# Designing a minibinder against a trypsin-like peptidase domain

At the heart of this site sat a serine, in the position that trypsin-like proteases use for their nucleophile. The target was the trypsin-like peptidase domain-containing protein from Omnitrophica bacterium, and the design was a 66-residue minibinder. All structures and binding outcomes here came from computer models, and none was measured.

Target sequence: MLSGLRSAVVEIIAEDASHFRKGAGVVMRRDGLIVCNMHTVQGASRILIRYDRTGRRPARIIRVFPEYDLILLKIDPPAPLSPVRLAGKQDVSLRQTVYHIGSSFLLDGTISEGRITGLGSSKSEIVHGNKDIDIIRLDIQLFKGDSGGPLFDQEGRLIGMVVAADTTRDRVSFAVPVNKIKKILSAP

Starting binder: MSLEEIFEEIYERLEQAVIDILERLGIDPDSPISRRILRLLYKIHRKLFRIILRKLGLDKKMIIKI

The binder's last residue, Ile66, lay against that serine, Ser147, in a target pocket lined by Leu142, Val163 and Ala164. The preceding binder residues ran along target Ala165 to Thr168, held by backbone hydrogen bonds. The binder's second helix covered target Phe143 and Lys144 and reached the loop from Thr167 to Asp170, while its first helix contributed Phe7 and Tyr11.

## 1. Y11H and I64Q

The predicted interaction between the target and the Y11H/I64Q mutant suffered. In the starting design, binder Tyr11 rested on target Lys144, while binder Ile64 touched target Thr167 and paired its backbone with Ala165. The mutant could not be placed reliably on the target, so its contacts were unknown. Making both side chains more polar may have cost useful packing, but neither substitution could be singled out. The starting design was kept.

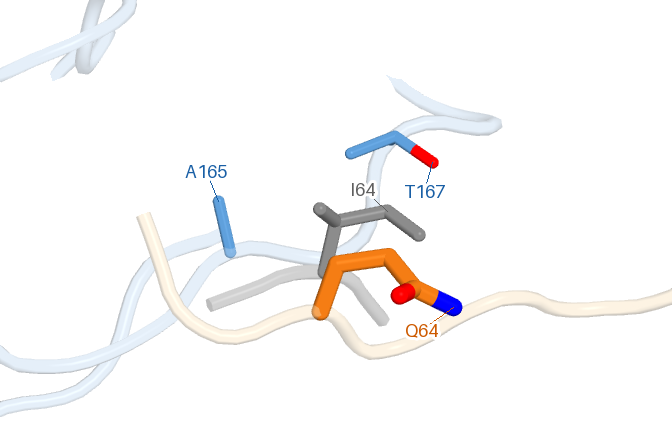
I64Q beside target Ala165 and Thr167, with the old side chain in gray, the new one in orange and target residues in blue. These views use one predicted model apiece and draw its polar contacts as dashes; some don't hold up in repeat predictions, and the text doesn't count them.

## 2. Y42W

The Y42W mutant, built from the starting design, was predicted to be the stronger binder. Tyrosine and tryptophan both lay against target Phe143 and Lys144 from this spot on the second helix. With the partners unchanged, a plausible explanation was that the larger indole covered more of the phenyl ring and the lysine's hydrocarbon stem. Y42W was carried forward.

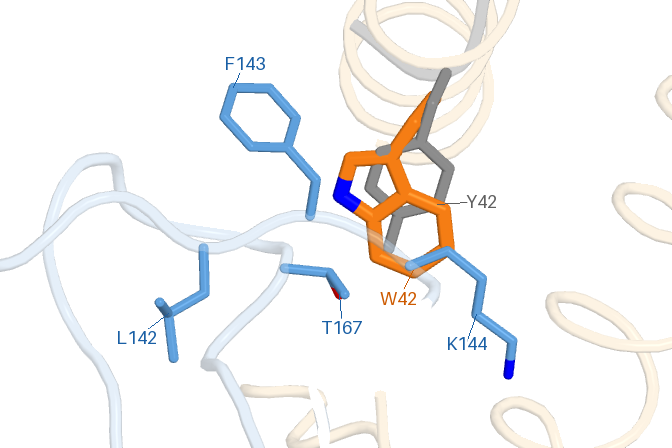
Y42W with target Leu142, Phe143, Lys144 and Thr167.

## 3. K61R

Modelled binding after K61R was about the same as for the best design so far. Binder Lys61, in the loop before the strand, sat near the positive charge of target Arg169. Arginine added a salt bridge to target Asp166 but remained close to Arg169. An exposed salt bridge competes with water and often yields little, which may have applied here. The substitution was set aside.

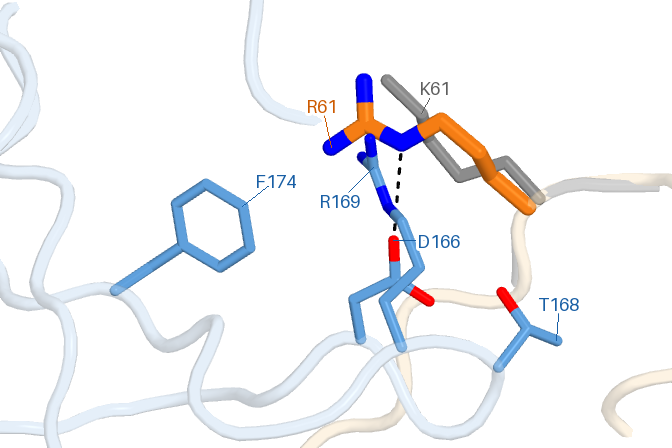
K61R with target Asp166, Thr168, Arg169 and Phe174.

## 4. K43L and K61R

The outcome of K43L with K61R was a predicted gain in binding. On the second helix, Leu43 kept the lysine's contact with target Phe143. Binder Arg61 now leaned on target Asp166, without the close approach to Arg169, and binder Arg46 gained a hydrogen bond to target Gln141.

Since K61R alone had changed little, the gain pointed to K43L, by itself or together with the arginine. Leucine probably suited the phenyl ring better because it offered a nonpolar surface with no charge to keep hydrated. Both substitutions were carried forward.

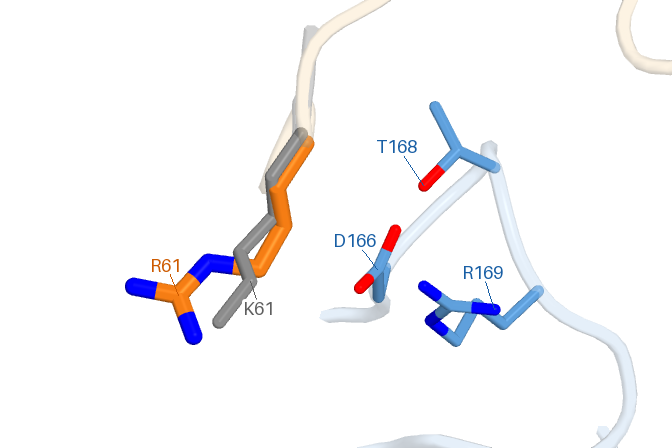
K61R with target Asp166, Thr168 and Arg169.

## 5. I64F and I66V

Computed against the best design so far, I64F with I66V was strongly negative for binding. Binder Phe64 kept the backbone bond to target Ala165 and the contact with Thr167. Binder Val66 kept its backbone bonds but traded packing on target Val163 and Ala165 for Phe143 and Asp146. Nearby, binder Phe7 lost target Thr167, and binder Met62 shifted from target Thr168 to Thr167.

A bulky ring at position 64 may have crowded its neighbors, although this mutant could not separate that from the smaller pocket residue. Neither substitution was kept.

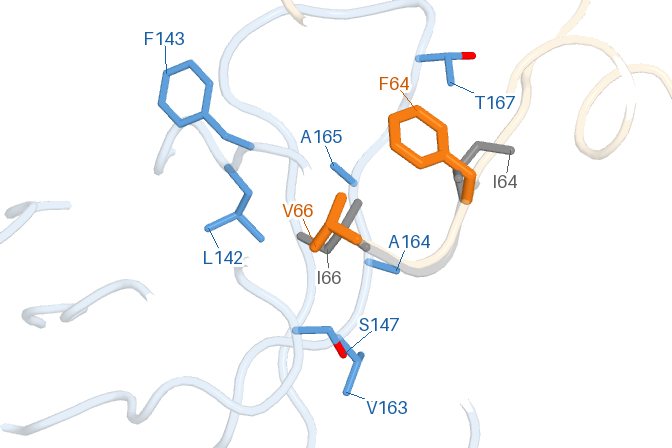
I64F and I66V with target residues including Leu142, Ser147, Ala165 and Thr167.

## 6. F7I and I66V

The modelled interaction between the target and the F7I/I66V mutant weakened. Phe7 had reached from the binder's first helix to target Thr167, whereas the shorter isoleucine found no lasting partner. Binder Val66 lost packing on target Val163 and Ala165, along with the backbone bond to Ser147.

Binder Arg39 also lost its salt bridge to target Asp146, and binder Arg46 its hydrogen bonds to target Gln141 and Arg169. A new bridge from binder Arg36 to target Asp108 apparently did not compensate, and the pair was dropped.

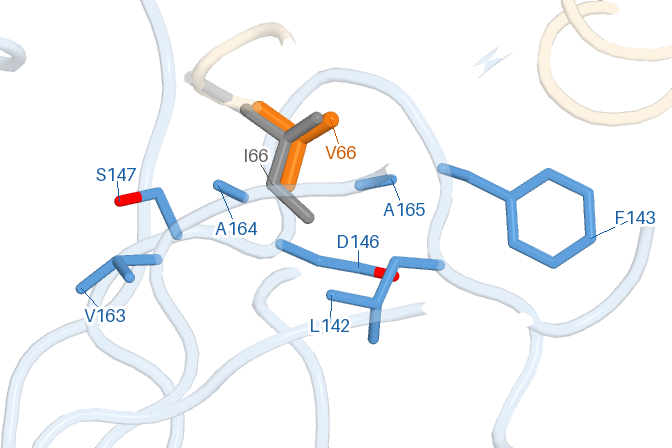
I66V with target Leu142, Phe143, Asp146, Ser147 and Val163 to Ala165.

## 7. R46M

Built from the best design so far, the R46M mutant was the stronger binder in the predictions. On the second helix, Arg46 had touched target Thr167, hydrogen-bonded to Gln141 and the Arg169 backbone, and formed a salt bridge with Asp170. Methionine kept only the Thr167 contact.

Other residues picked up polar partners: binder Lys47 paired with target Asp170, binder Arg50 bonded to the backbone of target Thr167, and binder Arg36 paired with target Asp108. Methionine may have filled the space without the cost of partly burying a charge, while its neighbors satisfied the loop. R46M was carried forward.

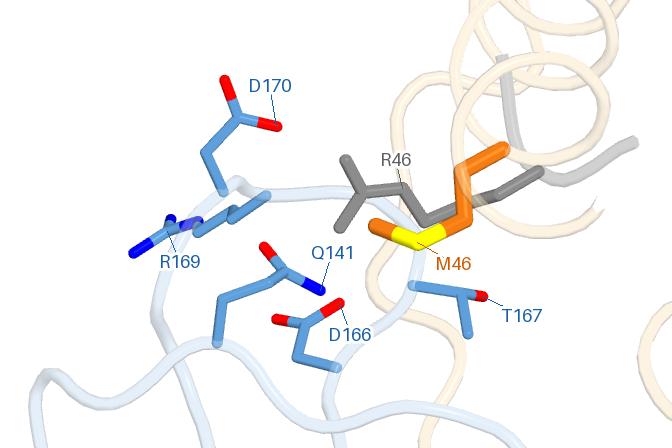
R46M with target Gln141, Asp166, Thr167, Arg169 and Asp170.

## 8. K60Q and I66V

Predicted binding after K60Q and I66V was essentially unchanged. Binder loop position 60 only grazed target Thr168, as either lysine or glutamine. Binder Val66 retained the backbone bonds in the pocket and exchanged target Ala165 for Phe143. Contacts from binder Arg35 to target Leu107 and from binder Trp42 to target Thr167 disappeared at no evident net cost. The best design so far stayed as it was.

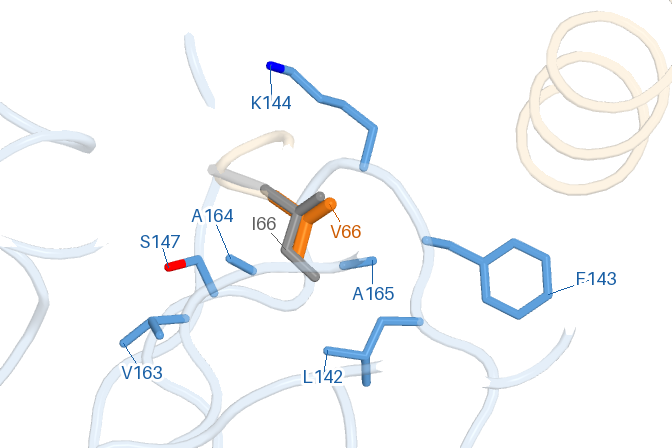
I66V with target Leu142 to Lys144, Ser147 and Val163 to Ala165.

## 9. I66V

The outcome of I66V alone was no real change in computed binding. Like isoleucine, valine touched target Leu142, Ser147 and Ala164 and made backbone bonds with Gly145, Asp146, Ser147 and Val163. It gave up target Ala165 and met Phe143.

The pocket therefore seemed to accept either branched aliphatic residue. This cast suspicion on I64F and F7I in mutants 5 and 6, though those were made before R46M was added. Ile66 was retained.

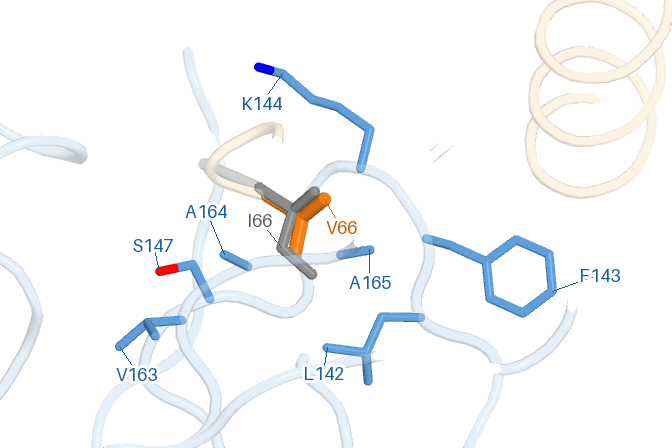
I66V among target residues including Leu142, Phe143, Ser147 and Ala164.

## 10. W42Q and I66H

Compared with the best design so far, W42Q with I66H was computed to be sharply negative for binding. Binder Gln42 still touched target Phe143 and Lys144, and added a bond to the Lys144 backbone, but lost Thr167. Binder His66 lay against target Leu142 to Lys144 and no longer touched Ser147, Ala164 or Ala165. Its backbone held on to target Gly145 but let go of Asp146, Ser147 and Val163.

The polar ring seemed unable to seat in the pocket, though removing the indole could also have contributed. A new salt bridge from binder Glu15 to target Lys144 did not rescue the pair, which was discarded.

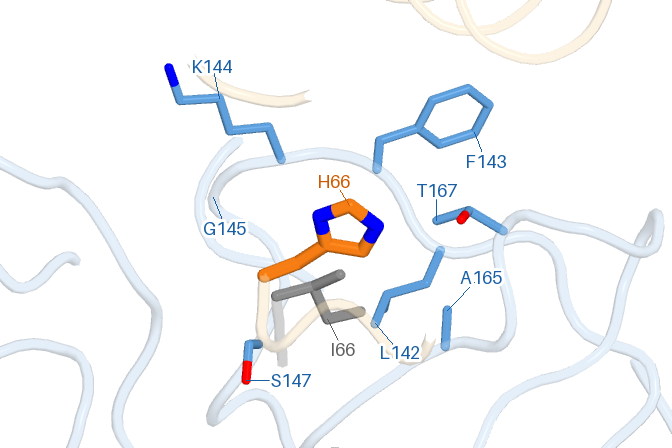
I66H with target Leu142 to Gly145, Ser147, Ala165 and Thr167.

## 11. I64V and I66V

The predicted interaction between the target and the I64V/I66V mutant was largely unaffected. Binder Val64 preserved the backbone bond to target Ala165 and the contact with Thr167, while binder Val66 again swapped target Ala165 for Phe143. Valine shares isoleucine's beta branching and its preference for an extended backbone, which probably kept the tail in register. Both isoleucines stayed.

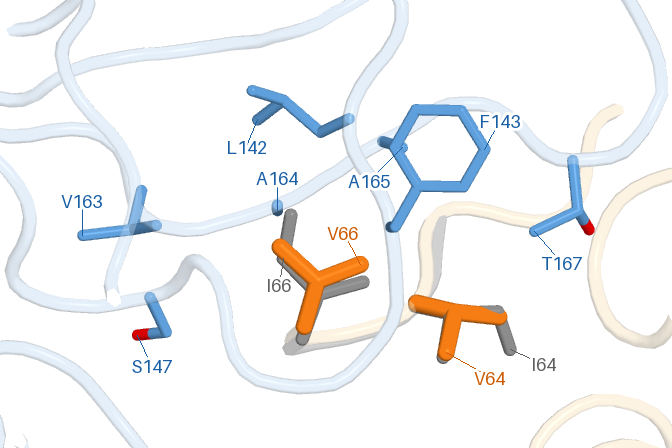
I64V and I66V with target residues including Leu142, Ser147, Ala165 and Thr167.

## 12. P32K

The P32K mutant was predicted to be neither stronger nor weaker than the best design so far. Pro32, near the start of the binder's second helix, had only brushed target Leu107, and the longer lysine lay against it. A flexible side chain at the rim may have gained too little from that contact to matter. The substitution was not kept.

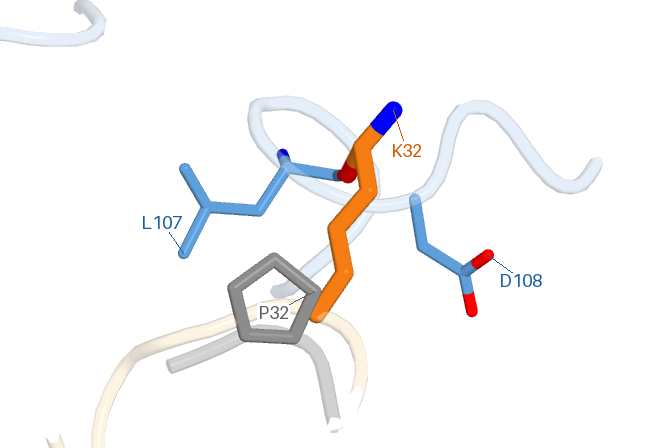
P32K with target Leu107 and Asp108.

## 13. K65P

Computed binding after K65P stayed about the same. Lys65, on the binder's strand, had touched target His39 and formed a salt bridge with Asp69. Proline kept the histidine contact and lost the bridge, while binder Ile66 gained contact with target Phe143. Either the bridge was worth little or proline's rigidity and the added packing offset its loss. Lys65 remained.

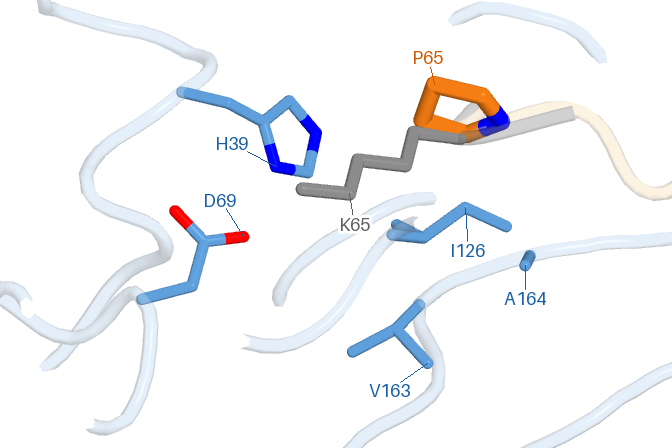
K65P with target His39, Asp69, Ile126, Val163 and Ala164.

## 14. M62V

The outcome of M62V was no appreciable change in predicted binding. Both residues at this binder loop position rested on target Thr168 and hydrogen-bonded to Thr167 through their own backbone, which probably explained the tolerance. Elsewhere, binder Ile66 picked up target Phe143, and binder Arg36 lost its bridge to target Asp108. Met62 was retained.

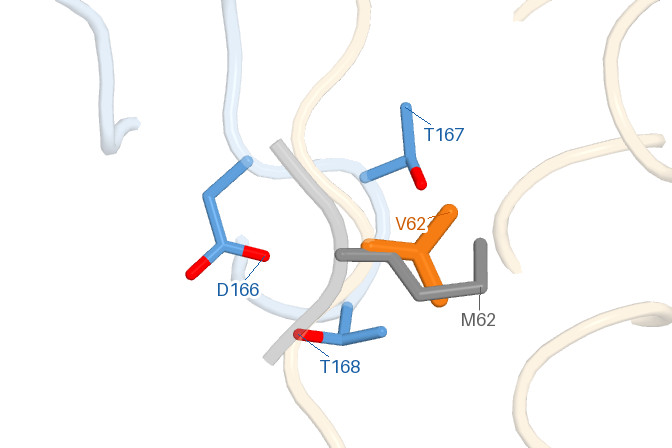
M62V with target Asp166, Thr167 and Thr168.

## 15. K65P and I66V

Computed against the best design so far, K65P with I66V was flat for binding. Binder Pro65 kept target His39 and gave up the Asp69 bridge, while binder Val66 held its backbone bonds and traded target Ala165 for Phe143. These neighboring substitutions behaved together much as they had separately, and neither was carried forward.

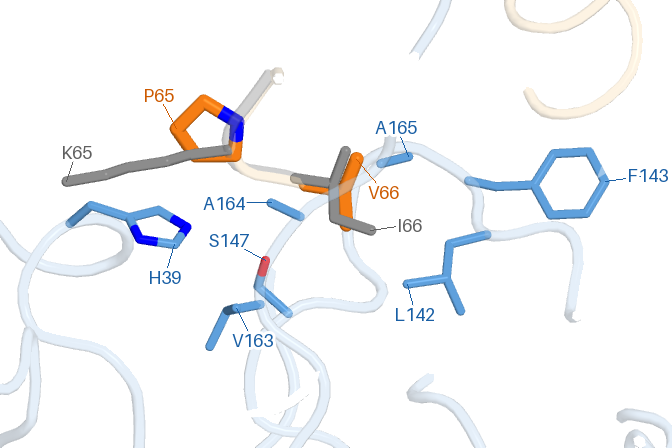
K65P and I66V with target residues including His39, Leu142, Phe143 and Ser147.

## 16. L43D and R50Q

The modelled interaction between the target and the L43D/R50Q mutant suffered. Binder Leu43 had covered target Gln141 and Phe143, whereas aspartate hardly reached the ring. Farther along the helix, binder Arg50 had bonded to the target backbone from Thr167 to Arg169 and paired with Asp170. Glutamine kept only the Thr167 bond and packing on Thr168. Binder Lys47 also lost its bridge to target Asp170.

A charge beside the aromatic patch and a looser hold on the loop were both plausible causes. The pair was dropped.

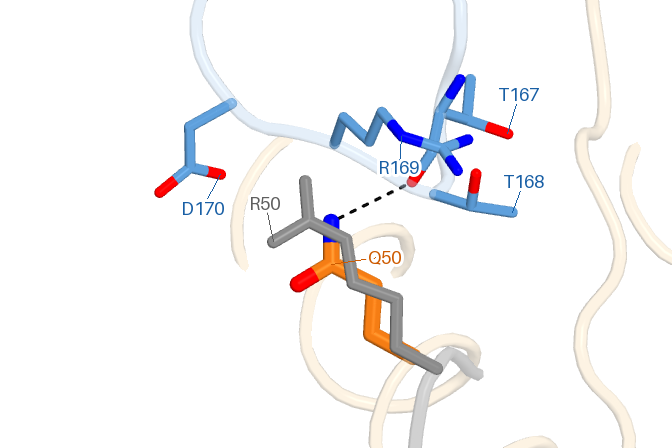
R50Q with target Thr167, Thr168, Arg169 and Asp170.

## 17. I64V

Made from the best design so far, the I64V mutant was expected to bind about equally well. Valine reproduced the strand's backbone bond to target Ala165 and its contact with Thr167, and binder Ile66 gained target Phe143. As in mutant 11, isoleucine's extra carbon seemed dispensable. Ile64 stayed.

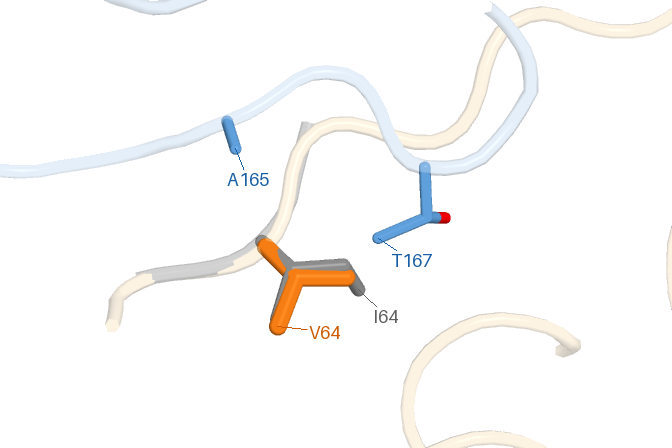
I64V with target Ala165 and Thr167.

## 18. R50M and I63P

Predicted binding after R50M and I63P was weaker. Binder Met50 touched target Thr168 but could not replace arginine's hydrogen bonds to the loop or its bridge to Asp170. On the binder's strand, Pro63 kept target Phe174 and lost Asp166. New polar contacts from binder Asp59, Lys60 and Met62 apparently fell short of making up the difference.

Both mutants that removed binder Arg50 fared worse, which suggested that it mattered, but each carried another substitution. This pair was also discarded.

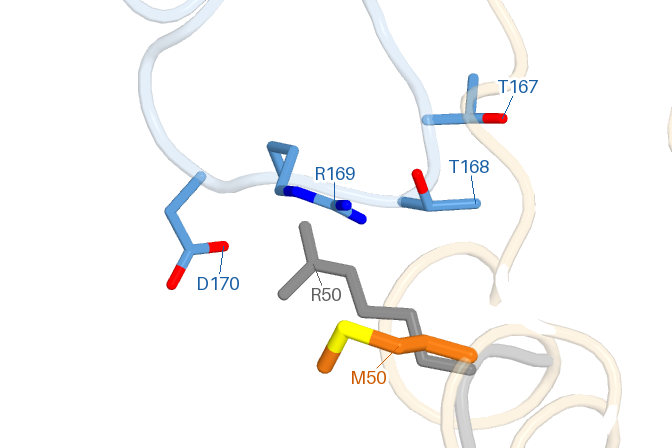
R50M with target Thr167, Thr168, Arg169 and Asp170.

## The final design and the target's preferences

The best design overall was mutant 7, carrying Y42W, K43L, R46M and K61R. It was predicted to bind far better than the starting design, with a confidently modelled interface.

Final binder: MSLEEIFEEIYERLEQAVIDILERLGIDPDSPISRRILRLLWLIHMKLFRIILRKLGLDKRMIIKI

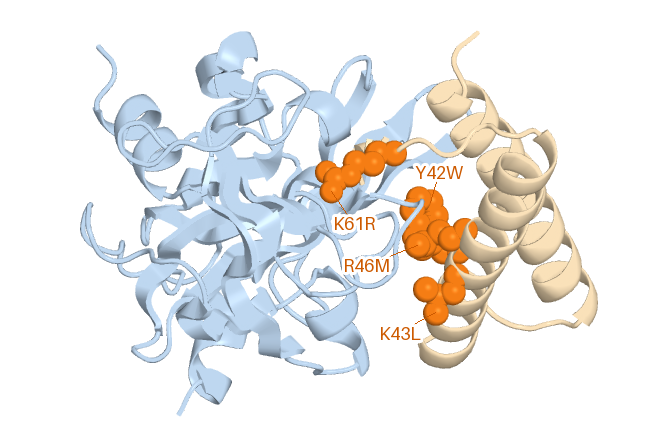
The final complex, with the target in pale blue, the binder in pale orange and the side chains that differ from the start as orange spheres.

The predictions favored a nonpolar face on the binder's second helix: a large aromatic at 42 and leucine at 43 over target Phe143, and methionine at 46 against target Thr167. Positive residues bordered that face, with binder Lys47 and Arg50 engaging target Asp170. Binder Phe7 supplied further packing on target Thr167.

They also favored an extended tail anchored through its backbone, with isoleucine or valine at 64 and at 66, beside target Ser147. The substitutions tried at binder positions 32, 60, 61, 62 and 65 appeared to make little difference.

The changes to avoid were all seen in pairs, so individual blame remained an inference. The predictions disfavored designs with glutamine or phenylalanine at 64, histidine at 66 or proline at 63. They likewise disfavored designs that shrank the aromatics at 7, 11 or 42, put an acid at 43, or removed the binder's arginine at 50.